The binder covers a mostly helical surface of its target, an anti-sigma factor antagonist, where leucine and isoleucine side chains lie among serines, threonines and lysines. All structures and binding effects here are computed rather than measured, and they may be mistaken.

Target sequence: MNYTINKIDGIAIFTLNENRLDANISGLVKGEFTALVKENSVRKMVIDLSSVESCDSSGLSTLLVANRLMGSVSGSLRIVCPSKKILTLIKITQLDKVLKLSNSYEEAMSELKLLH

Starting binder sequence: SSESLDEVEEILFKKLKKLAKRKFPDKADELKEFEDDSVKFIEWFLYFVLDDEDFAKAFDAILEEAMKELED

Predicted structure:
Amino acid sequence: MNYTINKIDGIAIFTLNENRLDANISGLVKGEFTALVKENSVRKMVIDLSSVESCDSSGLSTLLVANRLMGSVSGSLRIVCPSKKILTLIKITQLDKVLKLSNSYEEAMSELKLLH
Amino acid sequence: SSESLDEVEEILFKKLKKLAKRKFPDKADELKEFEDDSVKFIEWFLYFVLDDEDFAKAFDAILEEAMKELED
């Protein structure tokens, strides 16, 4: 699984460099999110899906797990997803009402920096 | 185009509710509680994706059908 993790101004940035967020990688991605929150005490996170073109039900579940993990520690999460296909999937499943989506990496970082 | 999204969304949720009733008849009381709360229903529904491969496949088939309705 191709990904990077950076930390800038107390914000963890998980960047997925895979074409799909699906059942083949969802377990590994969930493991990384769990480690960031529980082992590295991350409280502000960006999940950058800019390179990801498609997502299945396991991928949607992965995003919900990240949202629940961050919620459990009163943290803040932003998801950068420019794929029209994934945005439509999030919309028709009504997960746009649960997940905080940002239009760009820069917007996500700006929004998180304004939080205490 | 937003009417098209609303129609596809409505059909999607009808199909997902039928799937849940068929696969989990012993959870009918939980399904009644979520009948008017689509967000709670979808969060509950995705929980079962993690636990059941056959359910995940059926869910993905319904999602793919809905996404095809929105193509072109």

The binder's helix 1 lies along target residues Lys91 to Gln94, helix 3 reaches from target Ser57 to Lys97, and helix 4 meets target Ser57 and Lys85 to Leu89. Every mutation is in the binder, and each mutant is built on and compared with the baseline, the best design so far.

## Mutant 1

What do E9P and F13L in helix 1 do alongside S38G and V39E in helix 3?

Result: Predicted binding is greatly reduced. Pro9 gives up Glu9's salt bridge to target Lys91, and Leu13 loses Phe13's hold on target Thr93 and Gln94. Glu39 gains a salt bridge to target Lys97, but proline and glycine may destabilize their helices.

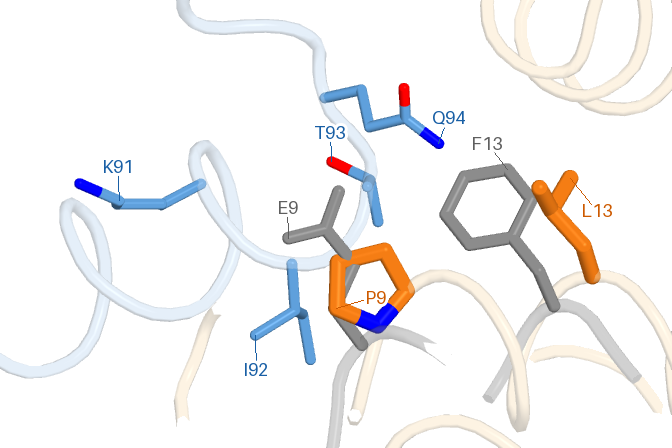
E9P and F13L near target Lys91 to Gln94, with old side chains gray, new ones orange and target residues blue. Dashes in these pictures mark polar contacts in a single prediction; only those that persist from model to model count as bonds in the text.

## Mutant 2

How do F59N and L63K in helix 4 fare?

Result: The mutant comes out far behind in the prediction. Phe59 and Leu63 both rested on target Ser57, and Leu63 also on target Leu89. The mutant has no reliable modelled placement, perhaps because a charged lysine suits that greasy contact poorly.

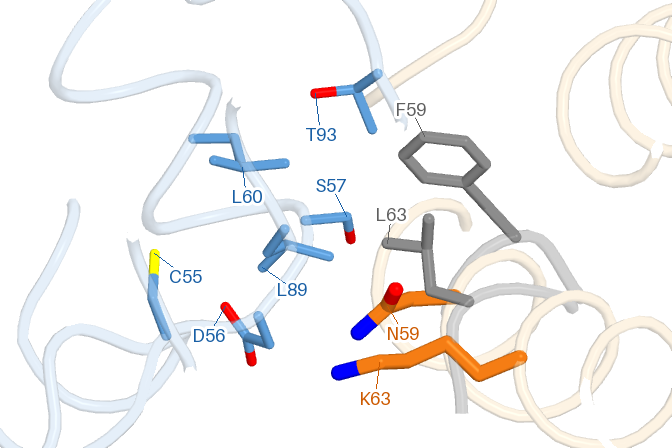
L63K and F59N, overlaid on the baseline pose, near target Ser57, Leu60 and Leu89.

## Mutant 3

What follows from L12W in helix 1 and L50E in helix 3?

Result: The pair is predicted to bind much worse. Where Leu50 leaned on target Ser61, Glu50 hydrogen-bonds to it and pairs with target Lys30. Trp12 keeps Leu12's contact with target Ile92 and adds Thr93, but its bulk may displace helix 1, since Glu9 loses target Lys91 and Ile92.

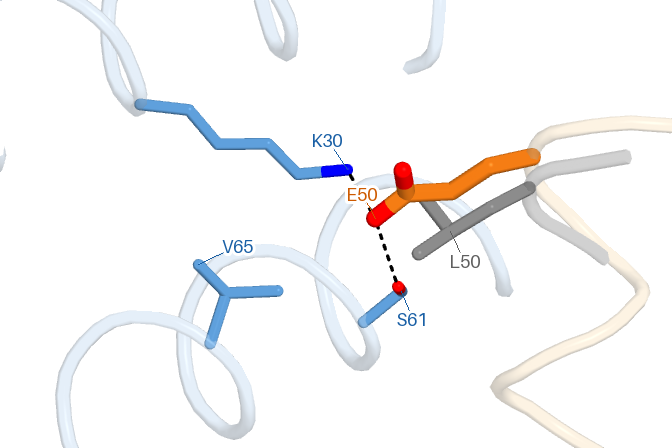
L50E beside target Lys30, Ser61 and Val65.

## Mutant 4

How do E9Q and F13H in helix 1 combine with M67A and L70D in helix 4?

Result: The combination is computed to be unfavorable. Gln9 trades the salt bridge with target Lys91 for a backbone hydrogen bond, and His13 makes no lasting contact. Ala67 gives up Met67's packing on target Lys85, Thr88 and Leu89, while Asp70 brings a charge against target Thr88. These effects cannot be separated.

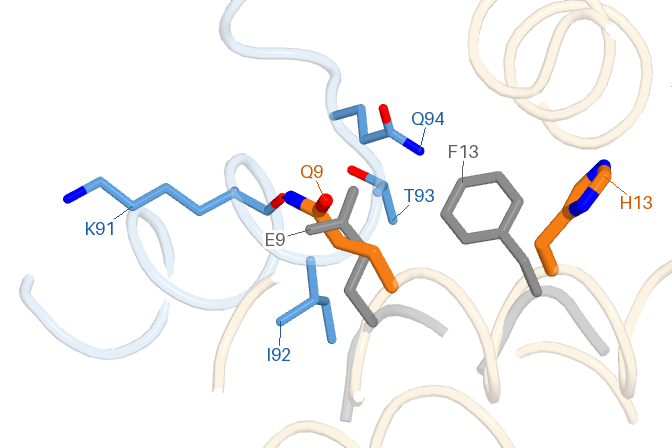
E9Q and F13H beside target Lys91 to Gln94.

## Mutant 5

What happens with E43Q and L50D in helix 3?

Result: Predicted binding is improved, and this mutant becomes the baseline. Glu43 only grazed the target, whereas Gln43 lies against target Leu64 and Val98 and makes a backbone hydrogen bond with Arg68. Asp50 replaces leucine's packing on target Ser61 with a salt bridge to Lys30, a good match for its negative charge. Either mutation could be responsible.

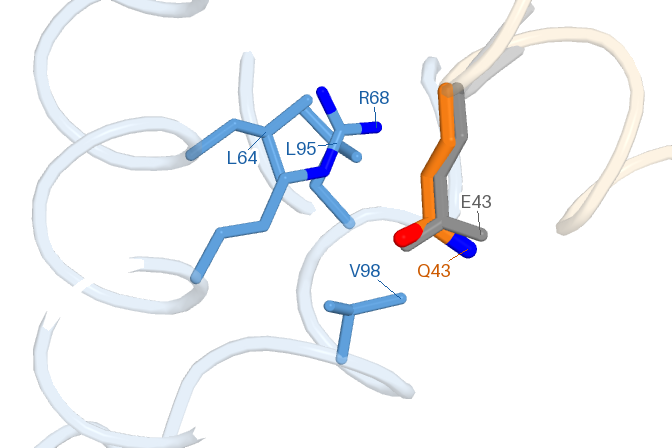
E43Q among target Leu64, Arg68, Leu95 and Val98.

## Mutant 6

What about E9Q, K32E, Y47D and F59S, one in each helix?

Result: This mutant comes out ahead in the prediction, and all four mutations enter the baseline. Asp47 forms a salt bridge with target Arg68, where Tyr47 packed and hydrogen-bonded. Gln9 stays on target Ile92 and adds a hydrogen bond to the Lys91 backbone. Ser59 largely withdraws from target Ser57, and position 32 has no stable contact either way. The polar pairings may explain the gain.

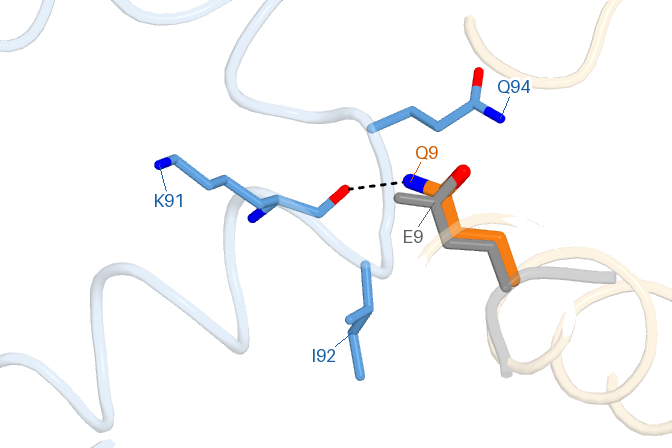
E9Q beside target Lys91, Ile92 and Gln94.

## Mutant 7

How do L5F in helix 1, L46Q in helix 3, and S59Y and L70F in helix 4 fare?

Result: Predicted binding is essentially unchanged, so the baseline stays. Gln46 loses leucine's contact with target Leu60, keeps Leu64 and hydrogen-bonds to the Ser57 backbone. Phe5, Tyr59 and Phe70 add packing on target Lys91, Ser57 and Thr88 respectively, so gains and losses may cancel.

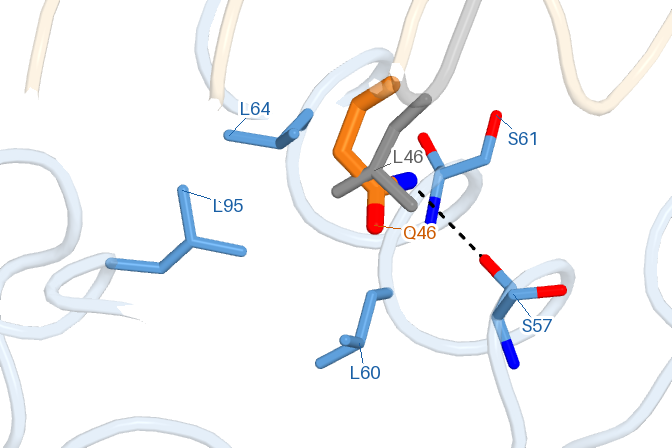
L46Q near target Ser57, Leu60 and Leu64.

## Mutant 8

What do L5E, Q9F and L12R in helix 1 do with L63R in helix 4?

Result: They are predicted to diminish binding sharply, and the binder's placement is uncertain. Leu5, Gln9 and Leu12 covered target Ile92, and Leu63 met target Leu89. Charged replacements for the leucines probably suit these nonpolar partners badly.

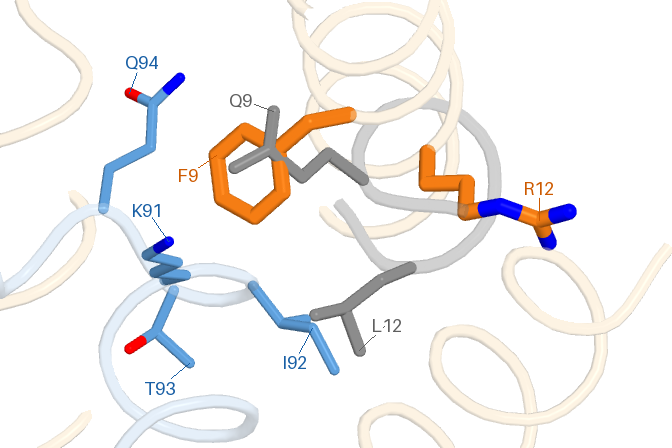
Q9F and L12R near target Lys91 to Gln94.

## Mutant 9

What comes of L5I in helix 1 with S38N, I42T and D47A in helix 3?

Result: The mutant comes out about level in the prediction. Ile5 shifts from target Ile92 to Lys91, and position 38 remains marginal. Thr42 keeps isoleucine's contact with target Leu95 and hydrogen-bonds to the Thr93 backbone, possibly offsetting Ala47's loss of the salt bridge to target Arg68.

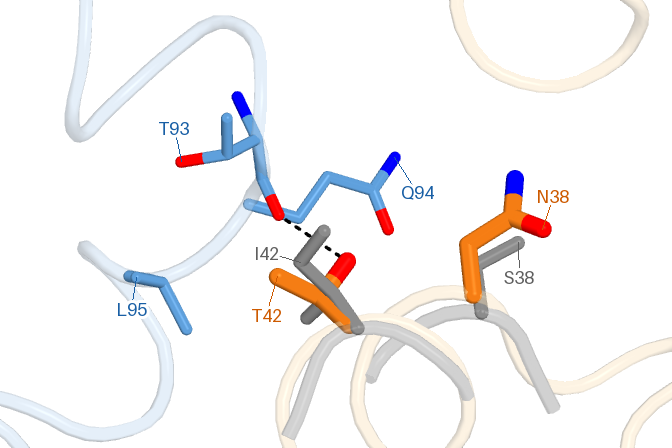
I42T and S38N beside target Thr93, Gln94 and Leu95.

## Mutant 10

How does Q9R in helix 1 pair with A56T in helix 4?

Result: Predicted binding hardly moves. Arg9 keeps glutamine's contacts and adds a hydrogen bond to the target's Ile92 backbone, while position 56 still only skims the target. Meanwhile Asp50 loses its hydrogen bond to target Ser61, which may offset the addition.

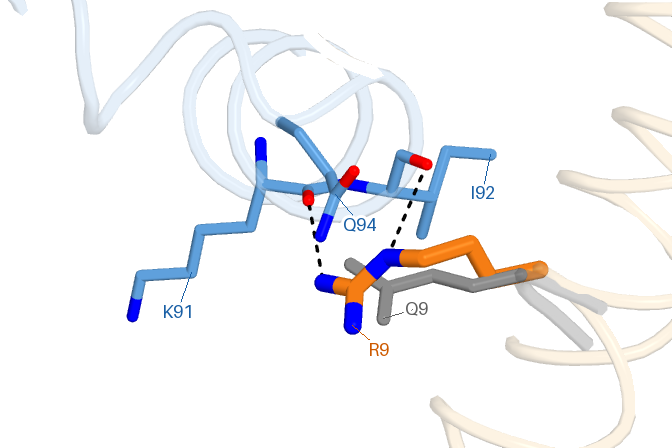
Q9R beside target Lys91, Ile92 and Gln94.

## Mutant 11

What is the effect of F13W in helix 1 and S59R in helix 4?

Result: The pair is computed to be strongly unfavorable. Arg59 gains a hydrogen bond to target Ser57, but Trp13 leaves target Thr93 and Gln94. Helix 3 also loses contacts with target Lys97, Arg68 and Ser61, suggesting that the larger side chains shift the binder.

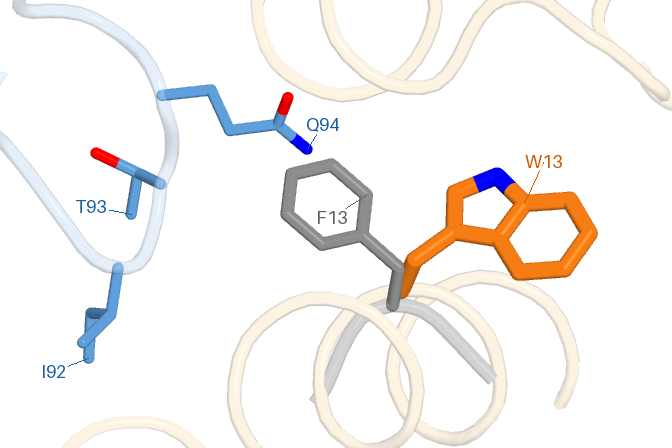
F13W near target Ile92, Thr93 and Gln94.

## Mutant 12

What does Q9L in helix 1 do with A56I, L63M and M67F in helix 4?

Result: This mutant is predicted to bind far worse. Leu9 cannot make glutamine's hydrogen bond to target Lys91, and Ile56 stays peripheral. Met63 and Phe67 both lose target Leu89, and Phe67 also loses Ile92, so shape seems to matter here as well as hydrophobicity.

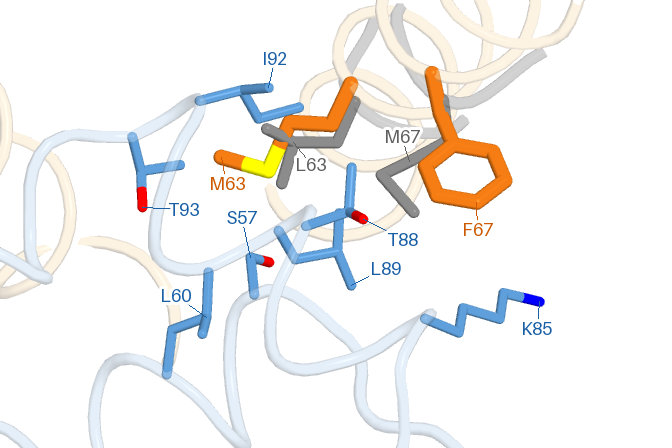
M67F and L63M near target Ser57, Thr88, Leu89 and Ile92.

## Mutant 13

How do F13Y in helix 1 and A56I in helix 4 turn out?

Result: Predicted binding is reduced. Tyr13 fails to keep phenylalanine's contacts with target Thr93 and Gln94, and Ile56 merely brushes target Ser57 and Ser58. The same helix 3 contacts disappear as in mutant 11, hinting that a larger ring at 13 fits poorly.

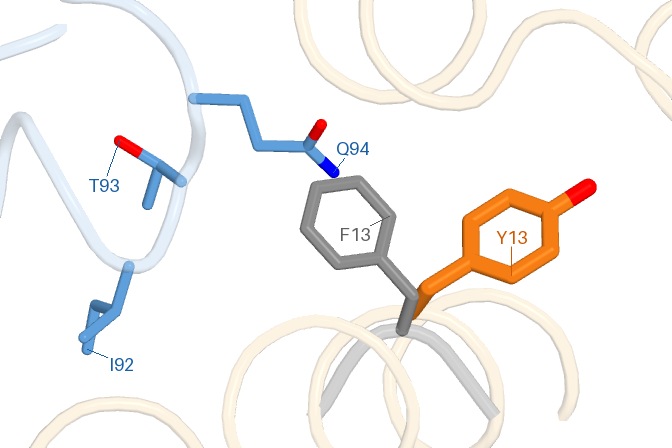
F13Y near target Ile92, Thr93 and Gln94.

## Mutant 14

What about E35K in helix 2 and V39I in helix 3?

Result: The prediction shows no real change. Position 35 stays clear of the target despite its reversed charge, and Ile39 rests on target Lys97 as valine did.

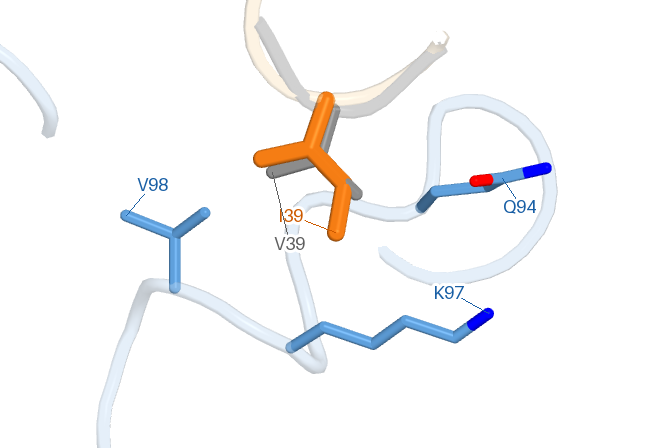
V39I beside target Gln94, Lys97 and Val98.

## Mutant 15

What happens when F13H in helix 1 accompanies Q43E in helix 3?

Result: Predicted binding is about the same. His13 lets go of target Thr93 and Gln94, but binder Leu12 and Gln9 take up those contacts. Glu43 loses target Val98 while keeping Leu64 and Arg68. Tolerance of this reversal suggests that Asp50 mattered more in mutant 5.

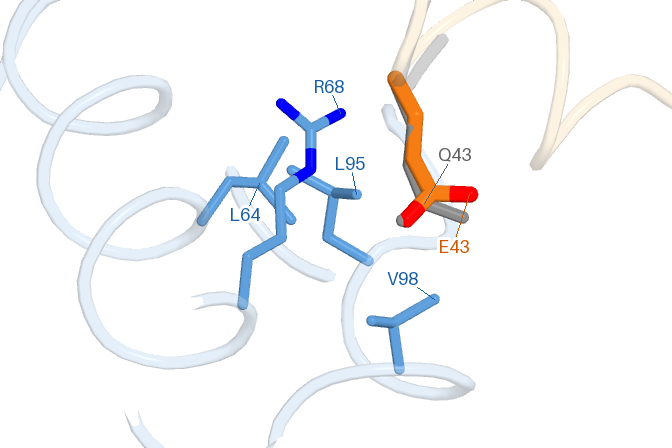
Q43E among target Leu64, Arg68, Leu95 and Val98.

## Mutant 16

How does F13H fare with K15E, also in helix 1?

Result: The pair is computed to be neutral. Position 15 has no lasting target contact before or after, and binder Leu12 and Gln9 again cover for His13. Losing Phe13's contacts therefore seems insufficient to explain mutants 11 and 13.

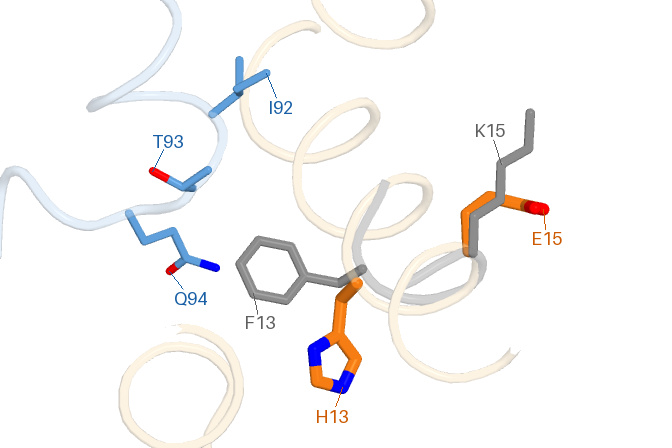
F13H and K15E with target Ile92, Thr93 and Gln94.

## Mutant 17

What do Q9F and F13S in helix 1 do with V49Q in helix 3 and D60L in helix 4?

Result: Predicted binding is severely reduced, and no dependable pose emerges. Val49 packed against target Ser57, and binder Asp60 hydrogen-bonded to that serine despite the like charge of nearby target Asp56. Leu60 and Phe9 lack hydrogen-bonding side chains, so the binder may lose anchors at both target Ser57 and Lys91.

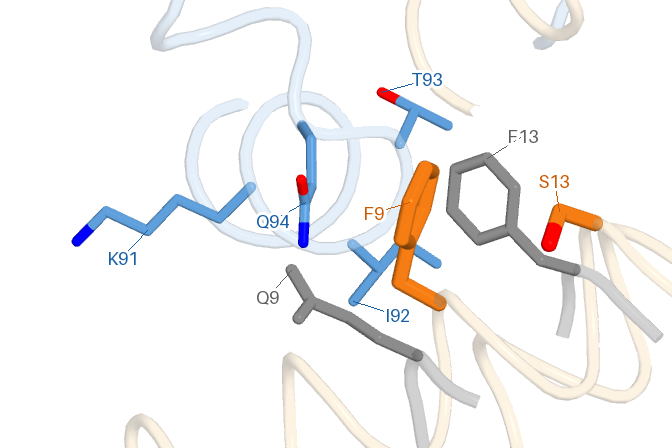
Q9F and F13S near target Lys91 to Gln94.

## Mutant 18

How do I42L in helix 3 and L63T in helix 4 compare with the baseline?

Result: They come out behind in the prediction. Leu42 keeps target Leu95 and adds Thr93, but the shorter Thr63 leaves target Ser57 and scarcely reaches Leu89, the likelier cause.

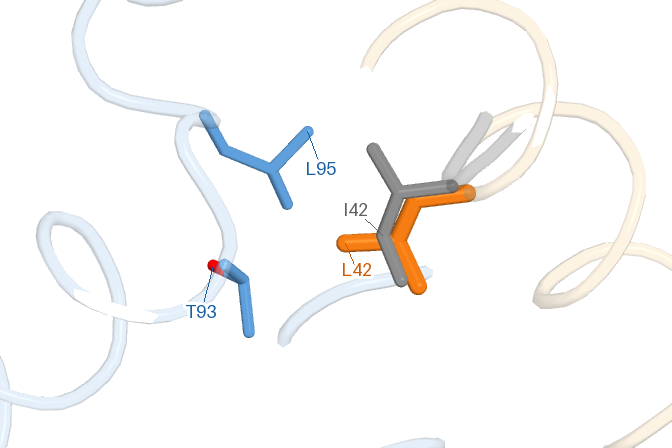
I42L beside target Thr93 and Leu95.

## Mutant 19

What follows from V39I, Q43M and F48N in helix 3 with M67A in helix 4?

Result: Predicted binding is roughly unchanged. Met43 and Ala67 give up most of their predecessors' contacts, and position 48 stays off the interface. Ile39 spreads from target Lys97 onto Gln94 and Val98, which may compensate.

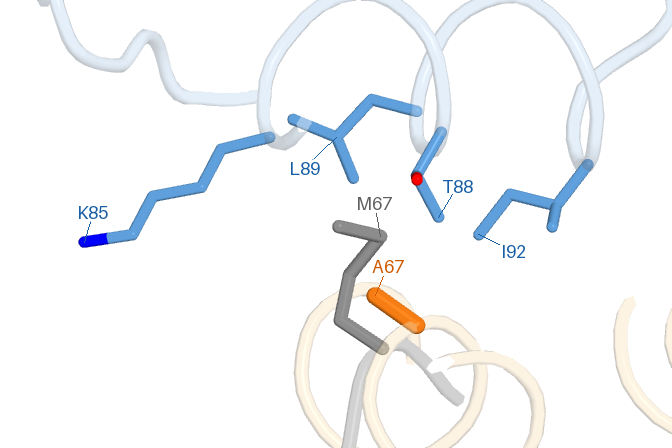
M67A near target Lys85, Thr88, Leu89 and Ile92.

## What this target wants

The best design is mutant 6, which carries E9Q, K32E, E43Q, Y47D, L50D and F59S and is predicted to bind better than the start.

Its sequence: SSESLDEVQEILFKKLKKLAKRKFPDKADELEEFEDDSVKFIQWFLDFVDDDEDFAKASDAILEEAMKELED

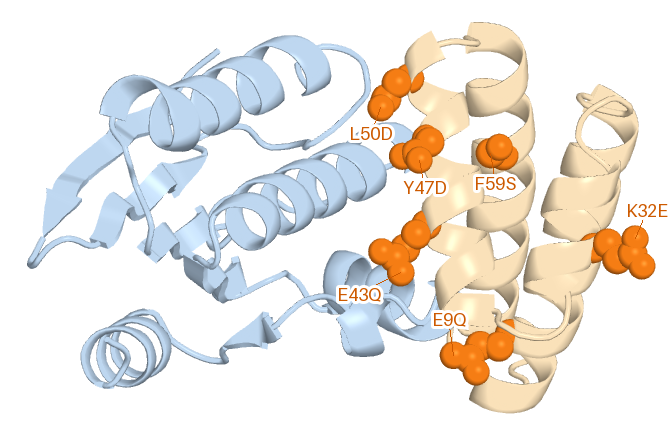
The whole complex, with the target pale blue, the binder pale orange and side chains that differ from the start as orange spheres.

The predictions favor nonpolar cover for target Leu89 and Ile92, supplied by binder Leu5, Leu12, Leu63, Met67 and Leu70. Leu63 has the strongest case: every mutant replacing it falls behind, though each carries other mutations too.

Around that patch, they favor a hydrogen-bond donor such as glutamine or arginine at binder position 9, Asp50 facing target Lys30, and probably Asp60 on target Ser57. Asp47 suits target Arg68 but appears replaceable. Binder positions 39, 42, 43 and 46 pack along helix 3 and accept some variation, while position 13 takes phenylalanine or histidine.

The changes to avoid, judging from combined mutations, are charged or shorter residues at 63, bulky or charged ones at 12, larger rings at 13, and proline or glycine within the helices. An added salt bridge or hydrogen bond does not by itself ensure better predicted binding.